# Reading a nanobody's grip on a universal stress protein

Our target is Universal stress protein F from Shimia, possibly just one domain of it. Proteins of this family are widespread in bacteria, and many help cells endure stress.

The target's sequence: MYQHILVPVSFDEDHHTTAALVVAGQLATQGVRVTLLHVMQQVPKYAVNYIPAGFQDEARRAIEVSLETLGAELPHANGVVIEGPVGKSILKWAEANDVDCIVVASHRPSVQDYILGSTATHVARHARCAVHLVR

The binder is a nanobody of 121 residues, numbered here straight along the chain. The starting design: QVQLVESGGGLVQAGGSLRLSCAASGYTISSKWNGWFRQAPGKEREGVAAMLPSIDAPLYADSVKGRFTISRDKGKNTVYLQMDSLKPEDTATYYCAASKRFLFNIEDFQWGQGTQVTVSS

Predicted starting complex, target first:
């Protein structure tokens, strides 16, 4: 059915990442590509003095290793790290790489944890491919 | 409700070691970005070491790499900073920090009150 499934991974909550990977594994039939994607935001100018040189590069490497580990449980999976605004970067990457399904965990806001609108909402509203929202 | 409490600071001679602890309450440390920052008198606060949420991979500033080790104990909900081969330039107030977001958004950081580390020559 699908040929290239994209799974955005945020590392904020392990339960949502696990659920999305399970769904992606169920959707991935023989020969289907699965890409685990993490989007790093750039360090804002006001934070440069707080963030030592080299932190961003080391974070990228650590995230790449983590995506490789997560993807090891899926056939034909690979990890990708990019930089930019989260929702827009997910959509741009998906279009550029012929992604035909995005499997994304949705945050259910709680009184204590609600800070920003969810990446899942942005992806669902603006994607030009199938979106599988995992609760 | 979220609290971060640092301890373990003190006075030490150059070449010595200290272990800082940051006891967390009101959240689970592995679900958040955890870090240590320091501020010397007359200087801006700077990042020293960090751990990403759900990843046991540490990050270090170049000035402390090889001498400092960040770790965490999920059972005690505590983040540690082991500081070895201390130098006078490591003298500062050390702050534990946590953020709900992966990225370095300082406005979202929750801070401890700080613990003083003084390294004499």

Look at the site first. Target helices supply Tyr46, Ala47, Tyr50, Phe55, Glu58, Ala59, Ala62 and Ile63, a mostly hydrophobic surface with one acid in it. Beside them run loops: one holds Phe11 and the acidic Asp12, Glu13 and Asp14, another holds Gln41 and Pro44. What should a binder offer such a surface? Bear in mind that nothing here is measured: a model predicts the structures, and each effect comes from comparing its scores for the interface.

## CDR2 and CDR3 together

How is binding affected by I55L/L59S/N105H, two replacements in CDR2 and one in CDR3? The model cannot place the starting design reliably, so we can't say what the old residues touch. Negatively, it predicts, and the starting design remains the running best. The new version has no reliable placement either, so contacts don't explain the loss, and the three replacements can't be told apart.

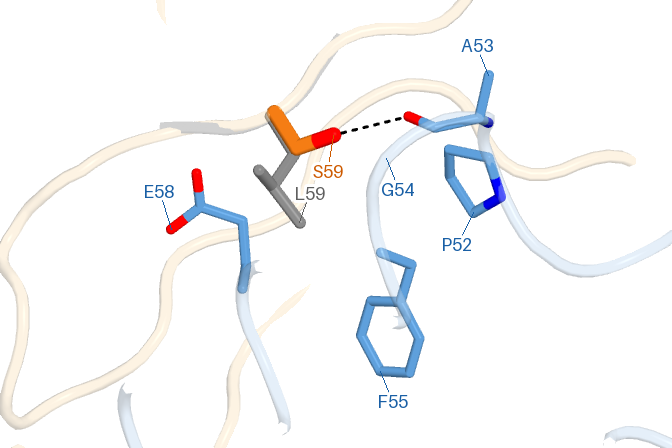
L59S, with the old side chain gray, the new one orange and the target's residues blue, among them Phe55 and Glu58; the old binder is laid onto the new pose. Each close-up shows one of several predicted models, with close polar atoms joined by dashes; the description keeps to bonds found in a majority of the models.

What is the impact of P58Y/F102Q/I106K on binding strength? Pro58 sits in CDR2, Phe102 and Ile106 in CDR3, and their contacts are still unknown. Predicted strength is about unchanged, so the starting design stays. With no dependable pose before or after, we have no structural reason to offer.

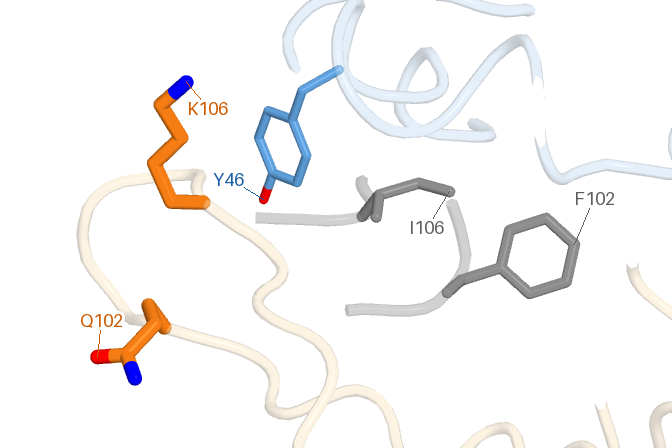
F102Q and I106K near the target's Tyr46, with the old binder laid onto the new pose.

How would I106Y, alone in CDR3, change the interaction with the target? We don't know what Ile106 touches here. The replacement likely wouldn't change it, says the model, and it isn't kept. Tyr106 has no trustworthy contacts to discuss.

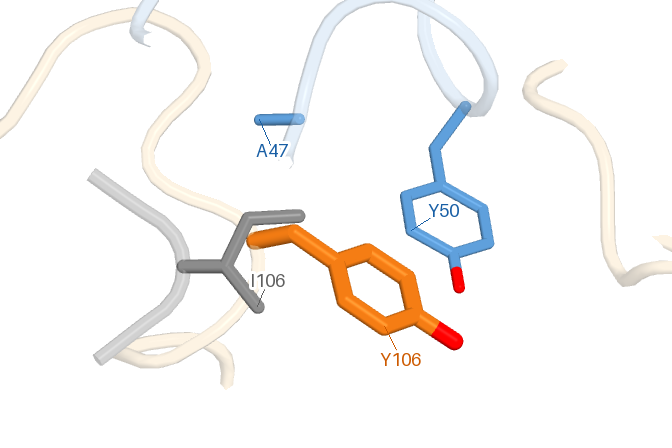
I106Y near the target's Ala47 and Tyr50.

And F104R, also in CDR3: how does it affect binding? Phe104, too, starts without a known partner. It doesn't, really, by the prediction, and the running best stands. A large aromatic side chain gives way to a charged one, yet no reliable pose shows us what either does.

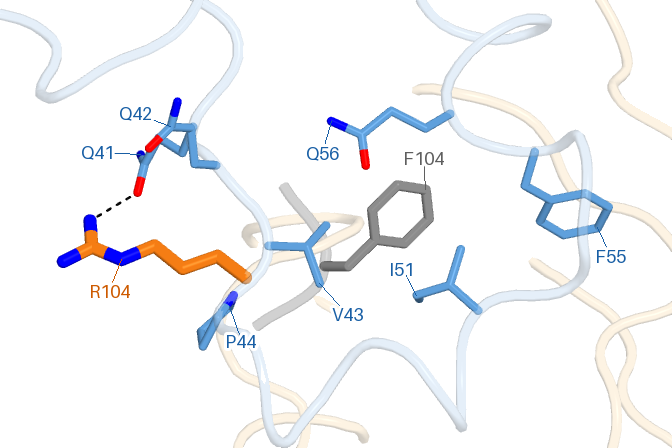
F104R near the target's Gln41, Ile51 and Phe55.

Now take S54A/A57Y/F104L, two replacements in CDR2 and one in CDR3. What is their impact on binding strength? The old contacts are again unknown. Predicted binding strength increases, and all three replacements are carried forward as the new running best. The binder can now be placed: Ala54 lightly meets the target's Phe11 and Asp14, Tyr57 hydrogen-bonds to Glu58 and rests against Glu58 and Ala62, and Leu104 lies against Gln41. Tyrosine brings a ring and a hydroxyl that alanine lacks, which may help, though the trial can't single it out.

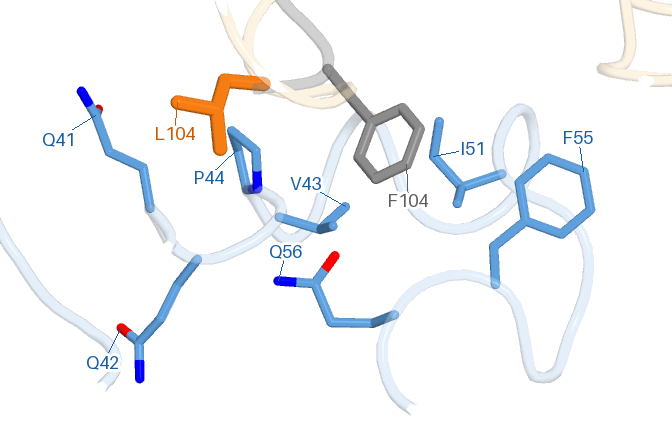
F104L near the target's Gln41, Ile51 and Phe55.

How would L52Y/L103Y/L104A change the interaction? In CDR2, Leu52 touches the target's Ala59; in CDR3, Leu103 touches Ile51 and Phe55, and Leu104 touches Gln41. The replacements would weaken it, the model predicts, so they are dropped. The dependable pose disappears. Two tyrosines add bulk while alanine removes it, and either change could upset the fit; we can't say which.

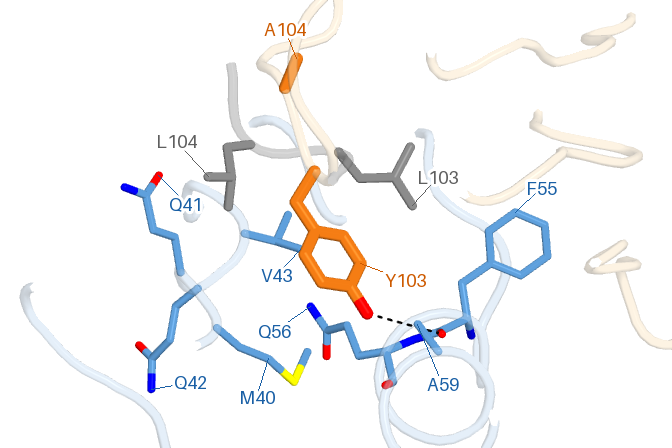
L103Y and L104A near the target's Gln41, Phe55 and Ala59.

How is binding affected by Y57F/L59M/L104I? Tyr57 hydrogen-bonds to the target's Glu58 and also contacts Ala62; its CDR2 neighbor Leu59 touches Phe55, Glu58 and Ala59; Leu104 touches Gln41. Negatively, by prediction, and the running best is kept. Again no reliable placement survives. Phenylalanine has no hydroxyl, so its side chain can't make tyrosine's hydrogen bond, a possible part of the loss that this trial doesn't isolate.

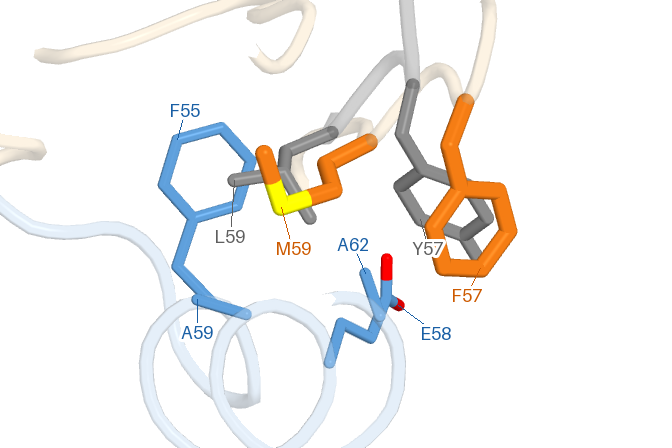
Y57F and L59M near the target's Phe55, Glu58, Ala59 and Ala62.

## CDR1 and the rims of the loops

What does K32R in CDR1 do to binding strength? Lys32 has no lasting contact with the target. Predicted strength is essentially unaffected, and lysine stays. Arg32 finds no lasting contact either, while Asn105 of the binder loses a hydrogen bond to the target's Tyr46. Both side chains are positively charged, which may be why so little changes.

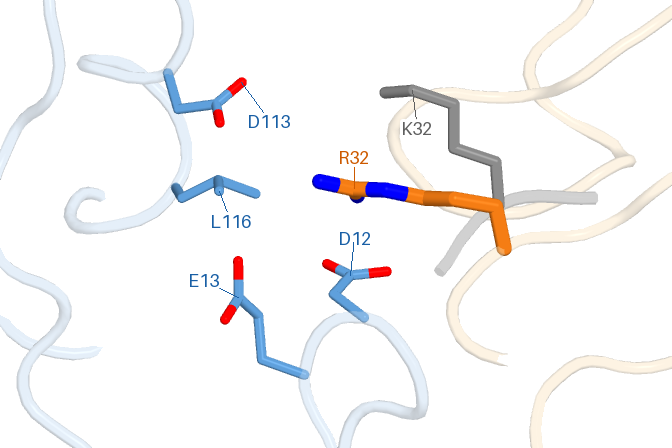
K32R near the target's Asp12, Glu13 and Asp113.

How would L103I change the interaction? Leu103, in CDR3, lies against the target's Ile51 and Phe55. It likely wouldn't change it, according to the model, and leucine is retained. Yet Ile103 keeps no lasting contact. Perhaps those lost contacts contributed little; both side chains are hydrophobic and similar in size.

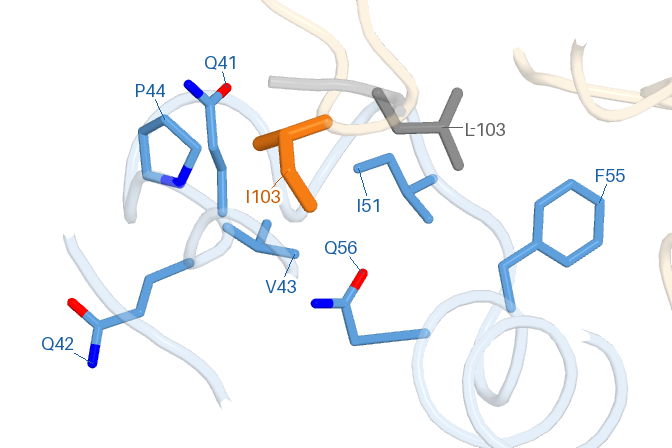
L103I near the target's Gln41, Ile51 and Phe55.

How is binding affected by P53V in CDR2? Pro53 only grazes the target's Phe11. Very positively, the model predicts: a large gain, and P53V joins the running best. Val53 itself has no lasting contact, but the whole pose moves. Ile55 now meets Ile63, Phe102 meets Phe11 and Leu103 meets Gln41, while Leu103 leaves Phe55 and Asn105 loses its hydrogen bond to Tyr46. The benefit seems to come through the shifted pose, not through valine's own touch.

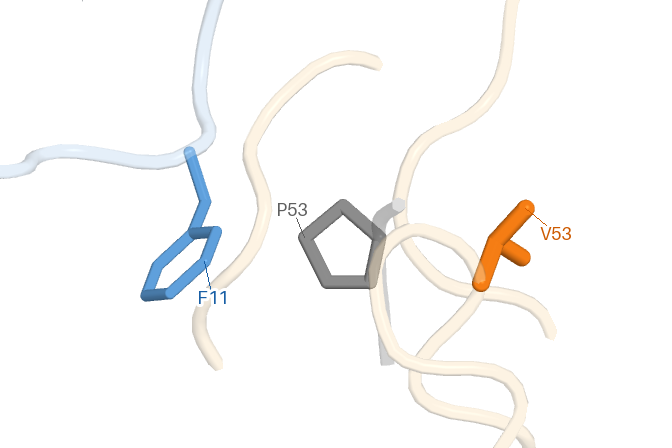
P53V near the target's Phe11.

What impact does D108Y, late in CDR3, have on binding strength? Asp108 makes no lasting contact with the target. Predicted strength is about the same, and aspartate stays. Tyr108 makes none either. Elsewhere, Asn105 gains contact with the target's Pro44 and Leu104 loses Ile51, a mixed exchange that fits a flat result.

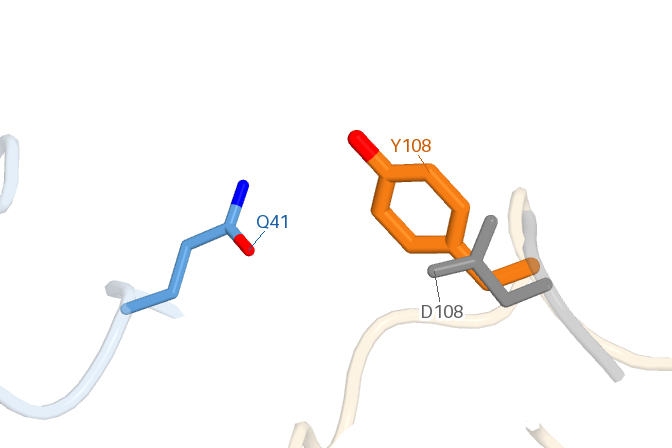
D108Y near the target's Gln41.

## The side chains facing the helices

How would Y57R/L59F/R101K change the interaction? Tyr57 hydrogen-bonds to the target's Glu58 and touches Ala62, Leu59 contacts Phe55, Glu58 and Ala59, and Arg101 in CDR3 skims Asp12. They would weaken it severely, by prediction, and all three are rejected. No dependable pose remains. Arginine's charge could in principle suit Glu58, so charge alone doesn't explain the loss, and no single replacement can be blamed.

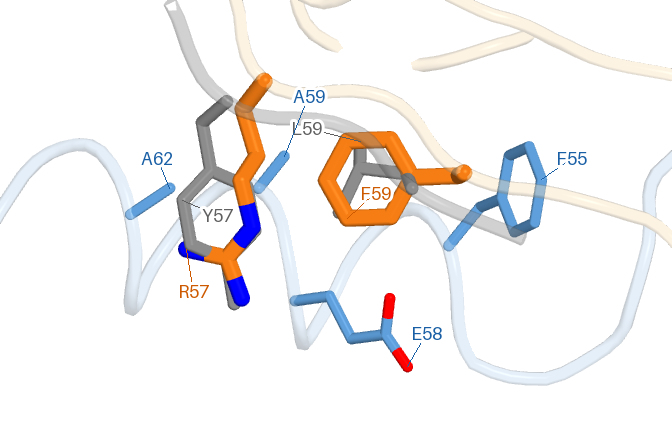
Y57R and L59F near the target's Phe55, Glu58, Ala59 and Ala62.

How is binding affected by L59A/F102G/L104I? Leu59 contacts the target's Phe55, Glu58 and Ala59. Phe102, in CDR3, lies against Phe11, His38 and Ile63, and its backbone hydrogen-bonds to Asp12. Leu104 touches Ile51. Very negatively, says the model, and the running best is unchanged. The reliable pose is gone. Alanine and glycine give up much hydrophobic bulk, a likely contributor, though the three changes remain entangled.

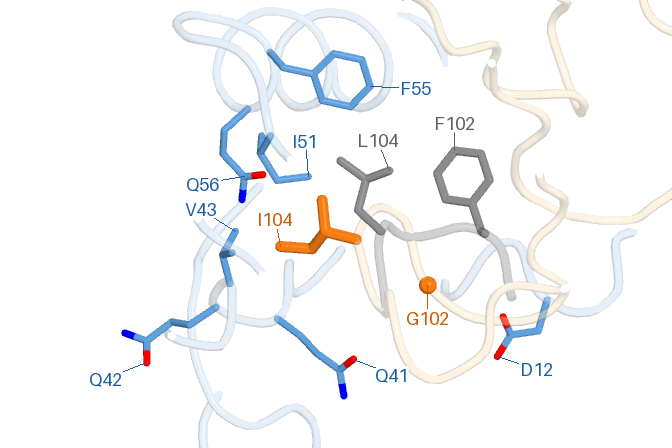
F102G and L104I near the target's Asp12, Gln41, Ile51 and Phe55.

What does L103T do to binding strength? Leu103 now contacts the target's Met40 and Gln41. Predicted strength increases, and Thr103 enters the running best. It has only a light contact with Gln41, but Leu104 gains Gln56 and Asn105 gains Pro44. A smaller, more polar side chain may suit this spot better than leucine.

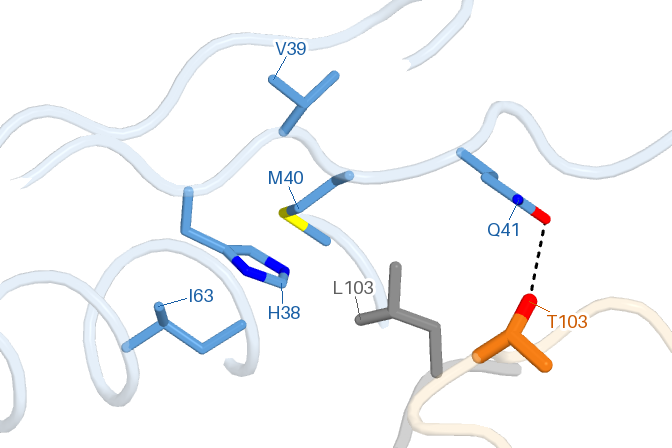
L103T near the target's His38, Met40, Gln41 and Ile63.

How would A54F/P58H/I106Y change the interaction? In CDR2, Ala54 touches the target's Phe11 and Pro58 grazes Glu58; in CDR3, Ile106 lies against Tyr46, Ala47 and Tyr50. They would weaken it greatly, the model predicts, and none is kept. Phe54 reaches both Phe11 and Ile63, but His58 and Tyr106 have no lasting contact. The pose shifts, Lys32 loses Asp12, and Phe102 loses Phe11 and its backbone hydrogen bond to Asp12. Added bulk may have forced the shift, but its source isn't isolated.

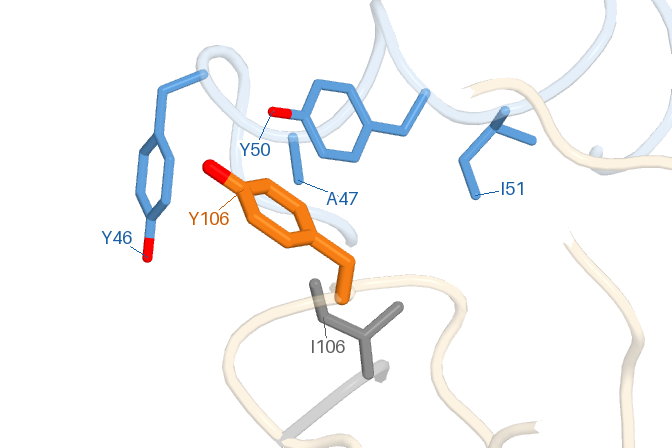
I106Y near the target's Tyr46, Ala47, Tyr50 and Ile51.

How is binding affected by F102H, on its own? Phe102 touches the target's Phe11, His38 and Ile63, with its backbone hydrogen-bonded to Asp12. Very negatively, by prediction, and phenylalanine stays. His102 still touches Phe11 and hydrogen-bonds to Asp12 and to the backbone of Ser10, but it leaves His38 and Ile63. Elsewhere Ala50 gains Phe55 and Leu104 loses Gln56. Histidine is more polar, so its new hydrogen bonds probably don't repay the lost hydrophobic contact.

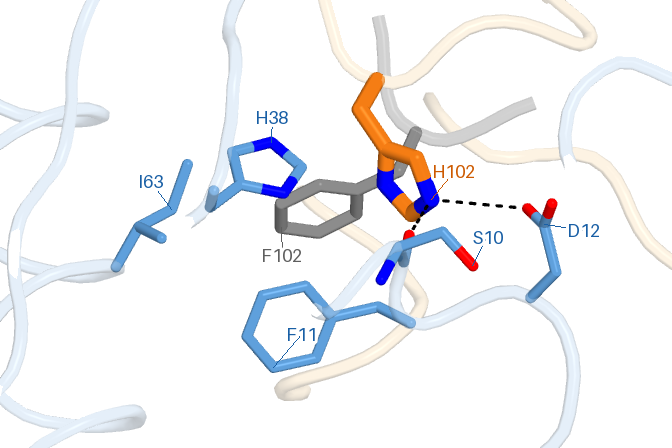
F102H near the target's Ser10, Phe11, Asp12, His38 and Ile63.

## CDR1 with the end of CDR3

What is the impact of K32R/W33V/D108Y on binding strength? Lys32 now touches the target's Asp12 and forms a salt bridge with Asp14, while Trp33 and Asp108 have no lasting contact. Predicted strength increases, and all three become part of the running best. Arg32 keeps both partners and adds a hydrogen bond to the backbone of Asp12; Tyr108 meets Gln41; Val33 still touches nothing lasting. Leu104 trades Gln56 for Phe55. Arginine's positive charge and capacity for several hydrogen bonds suit this acidic loop, though its share of the gain can't be separated.

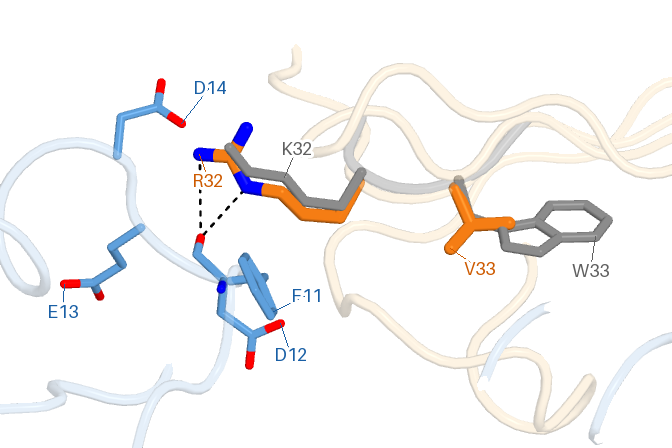
K32R and W33V near the target's Phe11, Asp12, Glu13 and Asp14.

The overall best design is therefore this one, predicted to bind far better than the start, with a confidently modelled interface: QVQLVESGGGLVQAGGSLRLSCAASGYTISSRVNGWFRQAPGKEREGVAAMLVAIDYPLYADSVKGRFTISRDKGKNTVYLQMDSLKPEDTATYYCAASKRFTLNIEYFQWGQGTQVTVSS

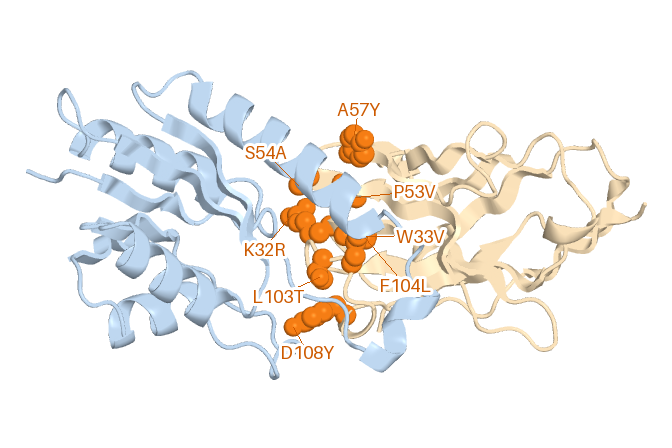
The whole final complex, target pale blue and binder pale orange, with the side chains that differ from the start as orange spheres.

## What this target wants from a binder

What do the predictions favor? First, a hydrophobic core. Phe102 is the clearest case: histidine alone costs a great deal once the pose is established. Around it, Leu52, Ile55, Leu59 and Ile106 meet the target's helices, and hydrophobic side chains look suitable there. Every replacement of Leu59 sits in a losing trial, but always in company. Tyr106 is neutral alone before a pose exists, and appears later in a losing group.

Second, positive charge facing the acidic loop. Arg32 and Arg101 both form salt bridges, with Asp14 and Asp12 respectively. Third, tyrosine at 57, which pairs a ring with a hydrogen bond to Glu58; phenylalanine and arginine there appear only in losing groups.

Position 103 favors a small threonine, and 53 favors valine over proline, despite few contacts of their own. Leucine at 104 belongs to a winning group, with its own share unproven. The framework helps too, with Phe37 and Arg45 against Tyr50.

What should we avoid? Polar or stripped-down side chains at 102, and, more tentatively, extra bulk at 54. And don't judge a replacement by its own contacts alone: P53V gains most as the whole pose moves.